# Redesigning a Nanobody Against a Mesorhizobium Histidine Kinase

The target is a histidine kinase from an unclassified *Mesorhizobium*, possibly a single domain of it.

Target sequence: MFNLWERTAADALMLADTIRDLASMPIESEDDAESIGRALQNAAAAVSAKGATLIRLIDHPAMKRSVVPFGRRGVGEIS

Starting nanobody, with residues in both chains numbered sequentially: DVQLQASGGGSVQAGGSLRLSCVASQNLSSQALMGWYRQVPGSQRERVALILRDKTNYAGSVEGRFTISRDNAKNSIYLQMNNLKPEDSAVYYCRAFDNGIYWGQGTQVTVSS

In silico complex, binder last:
């Protein structure tokens, strides 16, 4: 299965598609503007949360694999 | 937290119809964005239809054949799928944005030629 980064990025992509589709809906009234505007705000907050998740995953233990393969010692890799 | 339950999938011959339902466990705001997505094994999930109050948006491949609708009294959305084609076969998911992102369980739609 996809790792946590790939899942988070896929969710962000689906949200980006949703934002594009929301922006394409016709605005024919003040009610439309309010509804679409609030939906866009909610989608942007969800995207921001996905971005924060990607950043936090940098230090997640599942993402920190051995950086010194068998037979290679002393090679500094940022974990 | 909002829980979504999707149902109505099944097997049908090409040209046939199915109606999917998605029921929310709590009242959703009239500002909630609801929608249907689908996924074929080995592919990314794709948007099928969105509804925001009385406004709708459809993927080009389903426009004119599928209709999304909302019944606020029943906290439900529906997807009427007409003139089904084998390429419509997928697992269908409902999704809501209402102070959070919520997904329903998938329901399988299989269209035989």
């Amino acid at each position: 299965m996809f790792n946590l980064w790939e899942r988070t990025a896929a969710d962000a992509l689906m949200l980006a598609d949703t934002i594009r589709d929301l922006a394409s809906m016709p605005i024919e009234s003040e009610d439309d503007a309010e509804s679409i505007g609030r939906a866009l705000q909610n989608a942007a907050a969800a995207v921001s949360a996905k971005g924060a998740t990607l950043i936090r995953l940098i230090d997640h233990p599942a993402m920190k694999r051995s950086v010194v393969p068998f037979g290679r010692r002393g090679v500094g890799e940022i974990s | 937290d909002v829980q979504l339950q999707a149902s109505g999938g099944g097997s049908v011959q090409a040209g046939g119809s199915l109606r999917l339902s998605c029921v929310a466990s709590q009242n959703l705001s009239s500002q909630a964005l609801m929608g249907w997505y689908r996924q074929v094994p080995g592919s990314q999930r794709e948007r099928v239809a969105l509804i925001l109050r009385d406004k709708t948006n459809y993927a080009g491949s389903v426009e004119g054949r599928f209709t999304i609708s909302r019944d606020n009294a029943k906290n439900s959305i529906y997807l009427q799928m007409n003139n089904l084609k084998p390429e419509d076969s997928a697992v269908y998911y409902c999704r809501a944005f209402d102070n959070g992102i919520y997904w329903g369980q998938g329901t399988q739609v299989t269209v035989s030629s």

The structures and binding outcomes here are all computed: treat them as reasonable guesses from a structure prediction model, not as measurements.

## 1. L52V

The starting design is the first current lead. Its L52, in CDR2, packs against the target's S35, I36 and A39. The mutation L52V keeps the side chain greasy but makes it smaller.

The L52V variant, set against the current lead, is predicted to be a weaker binder of the target. The model gives no reliable placement for V52, so the contacts cannot explain the result. A smaller side chain covering less of this patch is one possible reason. The starting design remains the current lead.

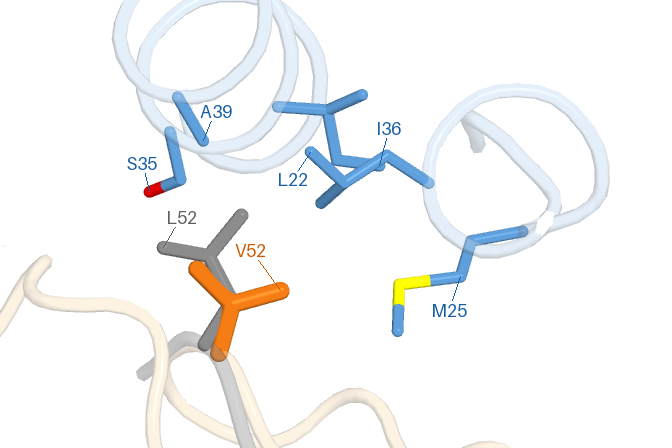
L52V near the target's S35, I36 and A39, with the old side chain in gray, the new one in orange and the target's residues in blue. Here and below, any dashes link polar atoms that lie close in one sampled model; some don't hold up in repeat predictions, and the text doesn't count them.

## 2. L33F/L50P/K55A

Three mutations arrive together. In the current lead, L33 (CDR1) packs on the target's L22, and L50 (CDR2) makes only light contact with D21 and M25. K55 (CDR2) forms salt bridges with the target's E28 and D32.

Grafting L33F/L50P/K55A onto the current lead is predicted to leave its grip on the target unchanged. F33 now reaches the target's T18, D21, L22 and M25, and P50 packs on M25, while A55 has little contact left. Nearby, the binder's Y37 swaps M14 for a hydrogen bond to the target's D21, N57 gains one to the backbone of S24, and R47 loses its salt bridge with D21. The added aromatic contact may offset the lost charge pairs, but the trial cannot separate the three mutations. The lead does not change.

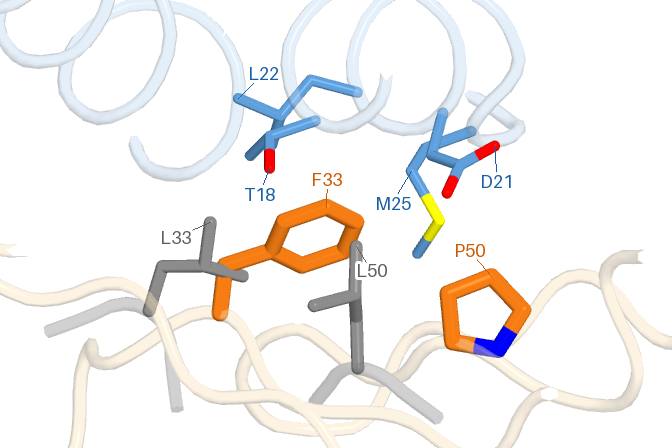
L33F and L50P beside the target's T18, D21, L22 and M25.

## 3. Q31D/L33Q/I101F

Q31 (CDR1) hydrogen-bonds to the target's S35 and packs on R38. L33 sits on the target's L22, and I101 (CDR3) packs on L15. All three change here.

Variant Q31D/L33Q/I101F, scored against the target: a predicted loss in affinity. None of the new side chains is placed with confidence. Putting polar glutamine where leucine met the target's greasy L22 could plausibly cost something, but the other two mutations are equally open to suspicion. The starting design stays in place as the current lead.

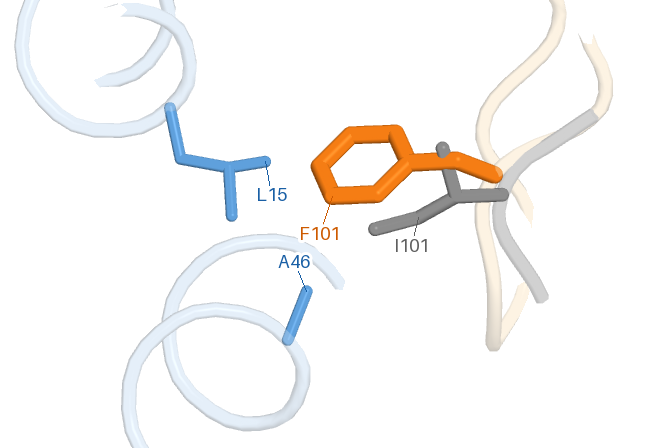
I101F near the target's L15 and A46, with the variant laid onto the earlier design's pose.

## 4. L33T

This variant changes L33 alone, replacing the leucine that packs on the target's L22 with a smaller, more polar threonine.

Set against the current lead, the L33T variant is predicted to be an equivalent binder. T33 makes only light contact with the target's T18, L22 and A39. Meanwhile the binder's L52 picks up L22 and M25, and R53 gains a salt bridge with the target's D32. Those gains may compensate for the smaller side chain. The current lead carries on unchanged.

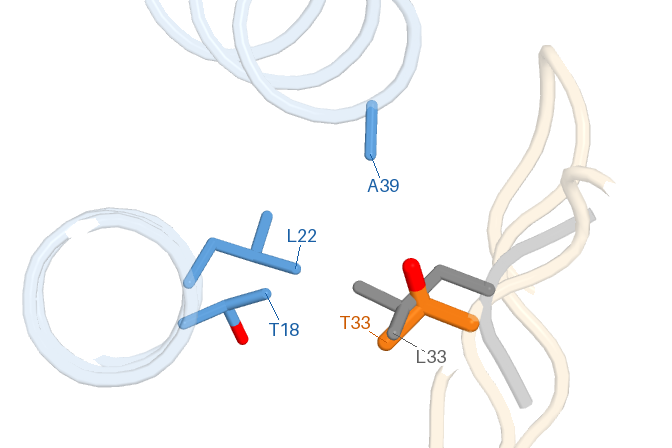
L33T beside the target's T18, L22 and A39.

## 5. L33M/K55H/N57L

L33 changes again, now alongside two CDR2 residues: K55, with its salt bridges to the target's E28 and D32, and N57, which packs on the target's D21 and M25.

Grafting L33M/K55H/N57L onto the current lead is predicted to loosen its grip on the target. The new side chains have no dependable pose. Histidine usually carries less positive charge than lysine, which could weaken the pairing with the target's acids. Yet K55A came at no predicted cost in its own group of three, so the blame cannot be fixed on this position. The starting design is still the current lead.

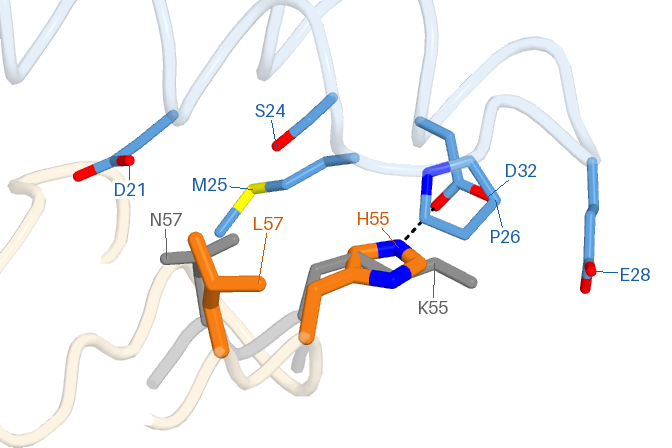
K55H and N57L near the target's D21, S24, M25, P26, E28 and D32.

## 6. R95K

R95, in CDR3, has only slight contact with the target's M14 and L15. The mutation R95K keeps the positive charge on a differently shaped side chain.

Variant R95K, scored against the target: a predicted gain in affinity. The binder shifts its pose, and K95 forms a salt bridge with the target's D21 and a hydrogen bond to T18. Y37 gains a hydrogen bond to D21, R47 gains one to S24, and L50 now packs on M25. Some older contacts go, including Y37 on M14 and L52 on A39. The likely reason is that a positive charge now meets a target acid, though the shift makes it hard to credit that pair alone. R95K becomes the current lead.

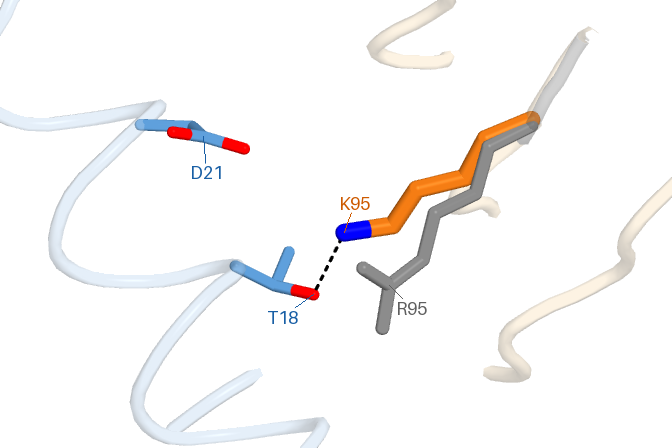
R95K beside the target's T18 and D21, with the old binder laid onto the new pose.

## 7. N99G

In the new lead, N99 (CDR3) hydrogen-bonds to the target's N42. Glycine removes the side chain altogether.

The N99G variant, set against the current lead, is predicted to be an equivalent binder of the target. G99 merely brushes the target's A46, and the binder's R47 also loses its hydrogen bond to S24. The N99 hydrogen bond therefore seems to contribute little. R95K remains the current lead.

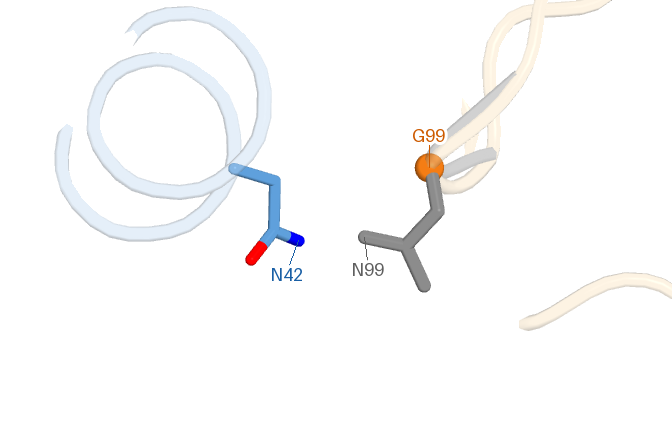
N99G beside the target's N42.

## 8. K55S

K55 packs on the target's P26 and D32 and forms salt bridges with E28 and D32. Serine is short and uncharged.

Grafting K55S onto the current lead is predicted to leave its grip on the target unchanged. S55 hydrogen-bonds to the backbone of the target's P26, and the binder's D54 no longer sits close to the like-charged D32. Those two changes may balance the lost salt bridges. The lead stays as it was.

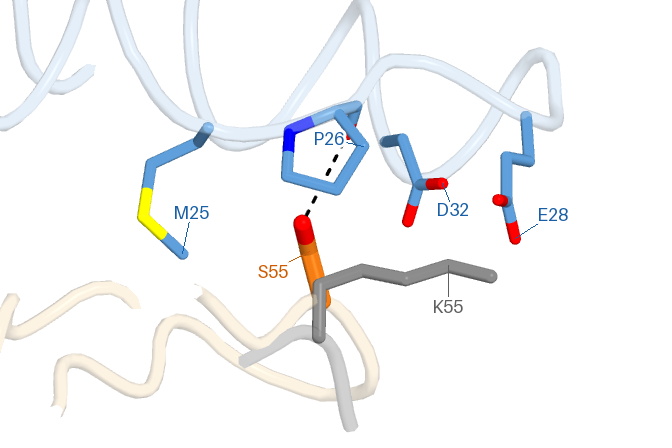
K55S near the target's M25, P26, E28 and D32.

## 9. F97M

F97 (CDR3) packs broadly, on the target's T18, L22, N42 and A43. Methionine is greasy too, but not aromatic.

Variant F97M, scored against the target: a predicted loss in affinity. M97 keeps only T18 and A43. The binder's K95 loses its salt bridge with D21, and R47 and N57 lose their hydrogen bonds to S24, while R47, L52 and W103 gain some packing. Losing the broad aromatic contact is a likely reason. The current lead is unchanged.

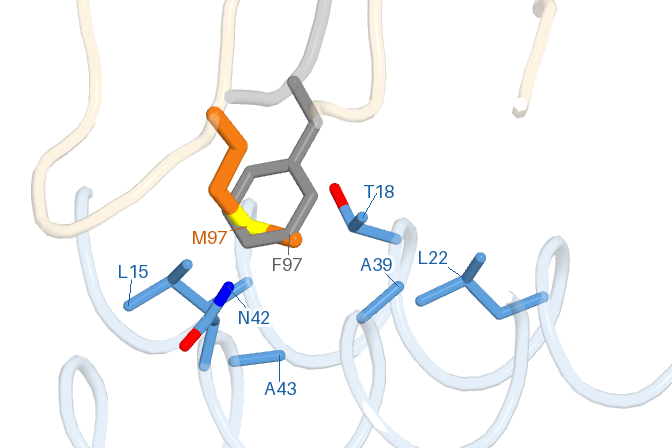
F97M near the target's L15, T18, L22, A39, N42 and A43.

## 10. L50Y

L50 packs on the target's D21 and M25. Tyrosine is larger and adds a polar hydroxyl.

Set against the current lead, the L50Y variant is predicted to be a far weaker binder of the target. Y50 still packs on D21 but gives up M25. R47 loses its hydrogen bond to the target's S24 and R53 loses its own to S35, despite new packing by L52, F97 and W103. The extra bulk probably fits poorly here. The R95K design holds its place as the current lead.

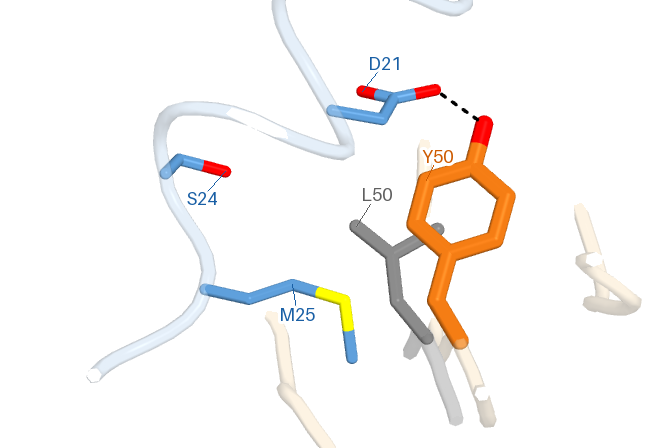
L50Y beside the target's D21, S24 and M25.

## 11. L50G

The same leucine is now cut back to glycine, which has no side chain to offer the target's D21 and M25.

Grafting L50G onto the current lead is predicted to loosen its grip on the target. G50 has only slight contact with M25. Packing gained by L33, R47 and L52 does not seem to make up for this, and hydrogen bonds from R47 and N57 to the target's S24 disappear. Lost greasy contact is the simplest reading. The lead does not move.

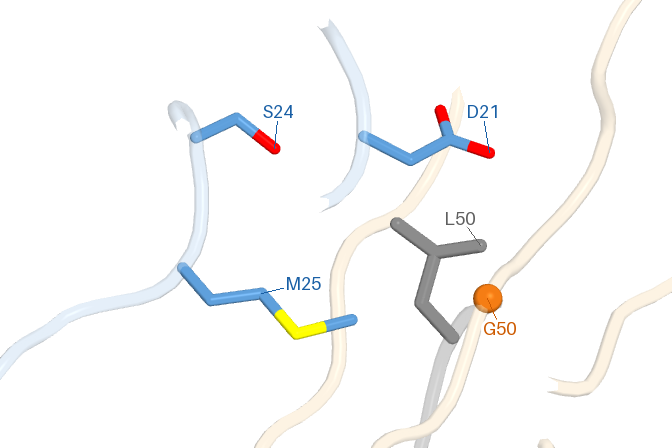
L50G beside the target's D21, S24 and M25.

## 12. L52V/R53G/K55R

Three CDR2 mutations come together. L52 packs on the target's S35 and I36, R53 packs on and hydrogen-bonds to S35, and K55 pairs with E28 and D32.

Variant L52V/R53G/K55R, scored against the target: a predicted gain in affinity. V52 packs on the target's M25, S35 and I36, and G53 just touches S35. R55 keeps both salt bridges and adds packing on M25 and E28. N57 gains a hydrogen bond to S24 and packing on M25 and P26, though K95 loses its salt bridge with D21. Arginine's larger charged group may help, but the three mutations are not separated. L52V alone was predicted to hurt the starting design, so its effect may depend on its surroundings. This variant becomes the current lead.

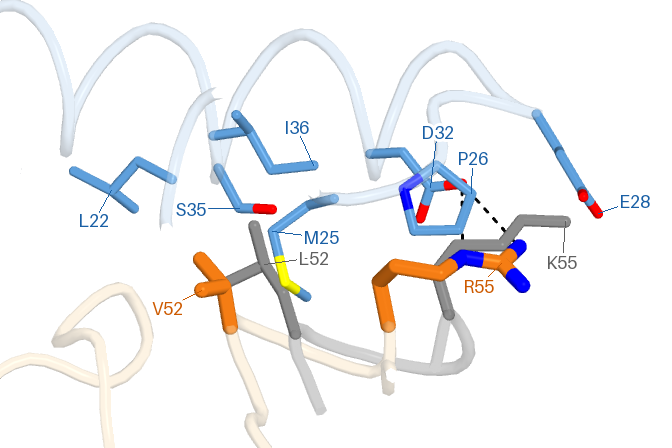
L52V and K55R near the target's L22, M25, P26, E28, D32, S35 and I36.

## 13. Y102F

Y102 (CDR3) has no steady contact with the target. The mutation removes only its hydroxyl.

The Y102F variant, set against the current lead, is predicted to be an equivalent binder of the target. F102 has no steady contact either, which fits the result. The triple CDR2 variant remains the current lead.

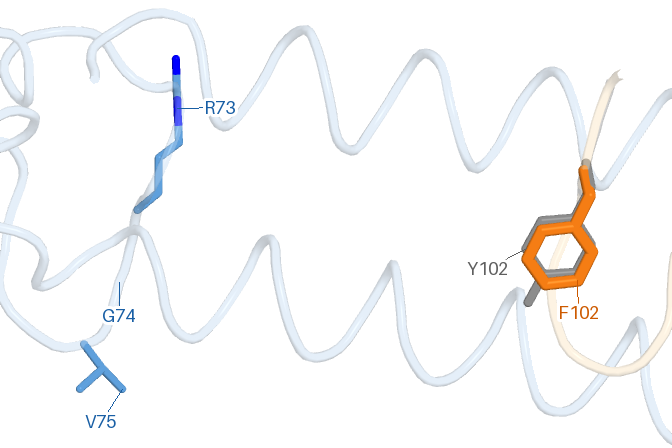
Y102F, with the target's R73, G74 and V75 drawn.

## 14. R55K

This mutation returns position 55 to lysine within the current lead. R55 packs on the target's M25, P26, E28 and D32, with salt bridges to both acids.

Grafting R55K onto the current lead is predicted to loosen its grip on the target. K55 keeps both salt bridges and loses only the packing on E28. Since charge is preserved, arginine's larger charged group is the probable advantage. The comparison also suggests that K55R contributes to the previous gain. R55 stays in the lead.

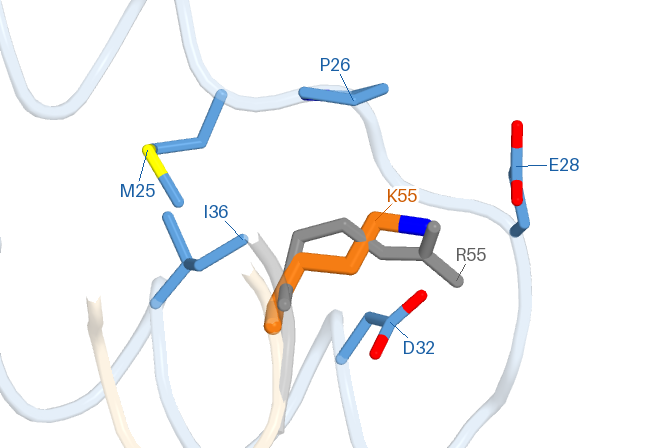
R55K beside the target's M25, P26, E28, D32 and I36.

## 15. F97L

F97 now packs on the target's L15, T18, N42 and A43. Leucine is greasy but smaller, and not aromatic.

Variant F97L, scored against the target: a large predicted loss in affinity. L97 keeps N42 and A43 but loses L15 and T18. The pose shifts, and the binder also loses Y37's hydrogen bond to D21, R47's to S24, and R55's packing on M25. As with F97M, reduced aromatic contact is a likely cause. The current lead is retained.

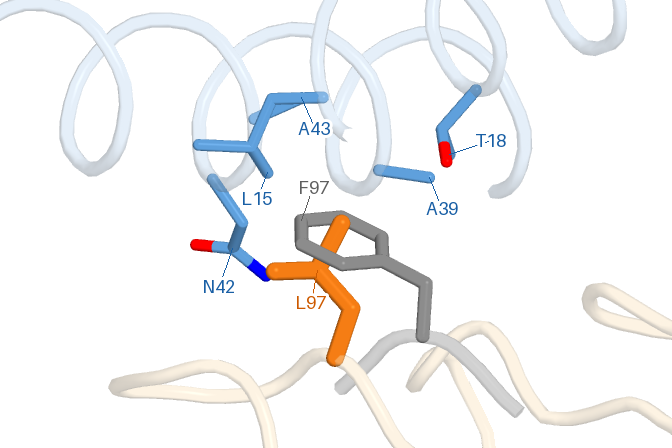
F97L near the target's L15, T18, A39, N42 and A43.

## 16. G53H/R55F/F97L

F97L returns with two CDR2 mutations. G53 only grazes the target's S35, while R55 forms salt bridges with E28 and D32.

Set against the current lead, the G53H/R55F/F97L variant is predicted to be a far weaker binder. No new side chain has a trustworthy pose. F97L alone already carries a large predicted penalty, and R55F removes a positive charge facing two acids, but the share owed to each mutation is unknown. The lead stands.

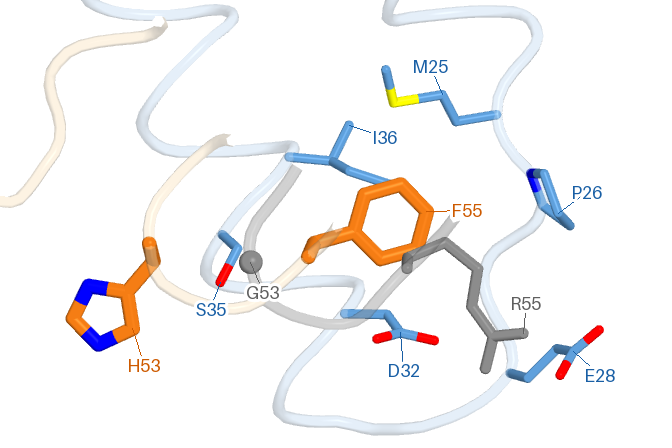
G53H and R55F near the target's M25, P26, E28, D32, S35 and I36.

## 17. N57D

N57 packs on the target's M25 and P26 and hydrogen-bonds to S24, including its backbone. Aspartate is similar in size but negatively charged.

Grafting N57D onto the current lead is predicted to leave its grip on the target unchanged. D57 keeps the packing and loses the hydrogen bonds, so the packing may matter more than those bonds. The current lead keeps N57.

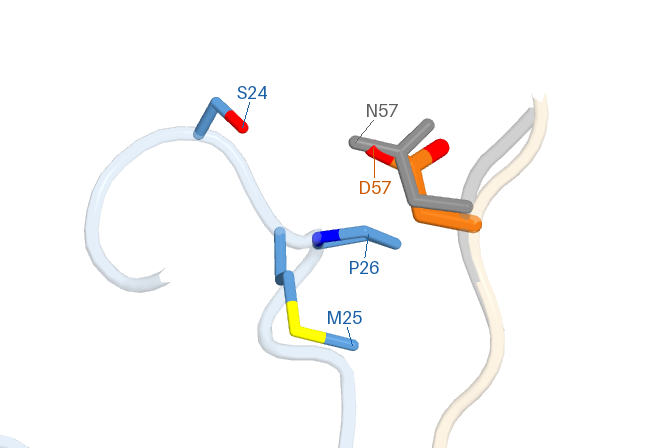
N57D beside the target's S24, M25 and P26.

## 18. R55G/N57Y/N99Q

Here R55 loses its charged side chain, N57 becomes a large aromatic, and N99, which lightly touches the target's N42 and A46, grows slightly longer.

Variant R55G/N57Y/N99Q, scored against the target: a predicted loss in affinity. G55 barely meets M25 and D32, Y57 keeps M25 and P26 without the hydrogen bonds to S24, and Q99 only skims A46. The binder's Y37, R47 and K95 gain contacts with D21, including a salt bridge from K95. Losing R55's salt bridges is a plausible main cost, though the mutations are not isolated. The lead is unchanged.

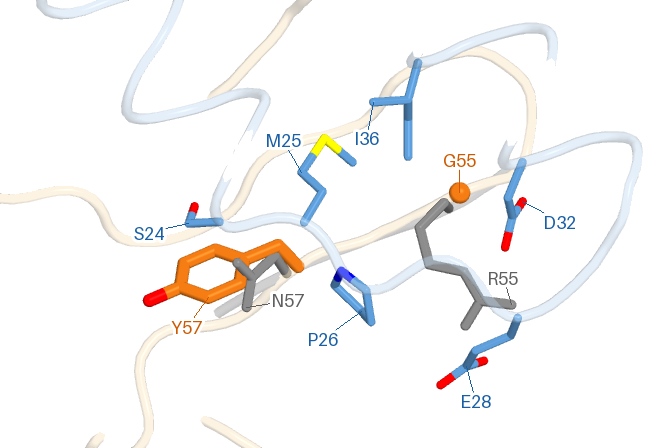
R55G and N57Y near the target's S24, M25, P26, E28, D32 and I36.

## 19. S30Y

S30, in CDR1, has no steady contact with the target. Tyrosine offers an aromatic ring and a hydroxyl in its place.

The S30Y variant, set against the current lead, is predicted to be a stronger binder of the target. Y30 packs on the target's D31 and S35 and hydrogen-bonds to D31. There are costs: the binder's D54 now lies near the like-charged D31, and R47 loses a salt bridge with D21. New contact from a previously idle position is the likely reason for the gain. S30Y becomes the current lead.

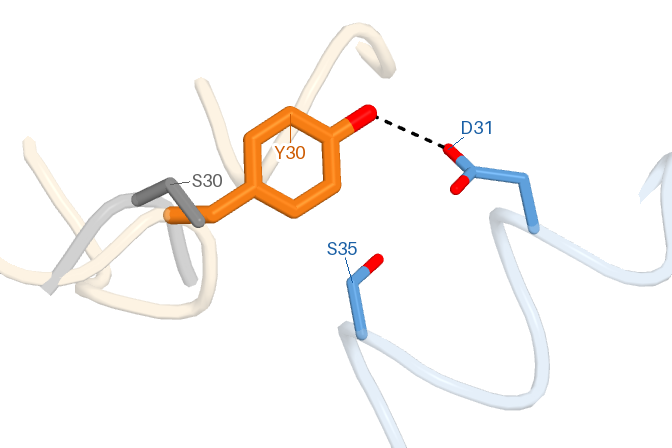
S30Y beside the target's D31 and S35.

## The final design

The S30Y variant is the best design overall. It carries S30Y, L52V, R53G, K55R and R95K, and is predicted to bind far more strongly than the starting nanobody. The model is moderately confident in its interface.

Final nanobody: DVQLQASGGGSVQAGGSLRLSCVASQNLSYQALMGWYRQVPGSQRERVALIVGDRTNYAGSVEGRFTISRDNAKNSIYLQMNNLKPEDSAVYYCKAFDNGIYWGQGTQVTVSS

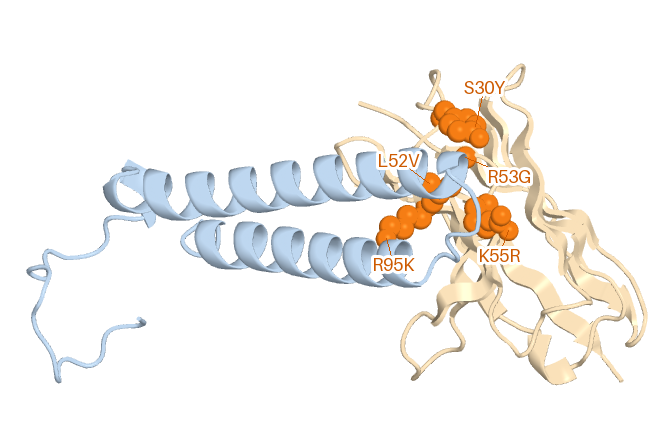
The whole final complex, with the target in pale blue, the binder in pale orange and the side chains that differ from the start as orange spheres.

## What this target wants from a binder

The predictions favor a binder that combines greasy contacts with positive charge, because the target offers both greasy residues and several acids.

Position 97 gives the clearest lesson. Phenylalanine packs among the target's L15, T18, N42 and A43, and both methionine and leucine are predicted to be worse alone. Keep an aromatic there. At position 50, leucine suits the target's D21 and M25: tyrosine and glycine both lose out, although proline was tolerated within a group.

Position 55 faces the target's E28 and D32. Arginine is favored over lysine in the later design, but serine matched lysine in an earlier one, so the value of charge here depends on context. At position 95, lysine is preferred to arginine and can reach T18 or D21. At position 30, tyrosine outdoes serine by reaching D31 and S35.

Other positions are more forgiving or less certain. Threonine at 33, glycine at 99, aspartate at 57 and phenylalanine at 102 each leave predicted binding about level. Valine at 52 hurts alone but sits within a favorable trio, and glycine at 53 was tested favorably only in that same trio, so neither is a general rule.

The main things to avoid are shrinking F97, replacing L50 with something much bulkier or with glycine, and giving up R55 in the final CDR2 setting. More acidic residues near the target's D31 and D32 also look risky on charge grounds, though no variant isolates that effect.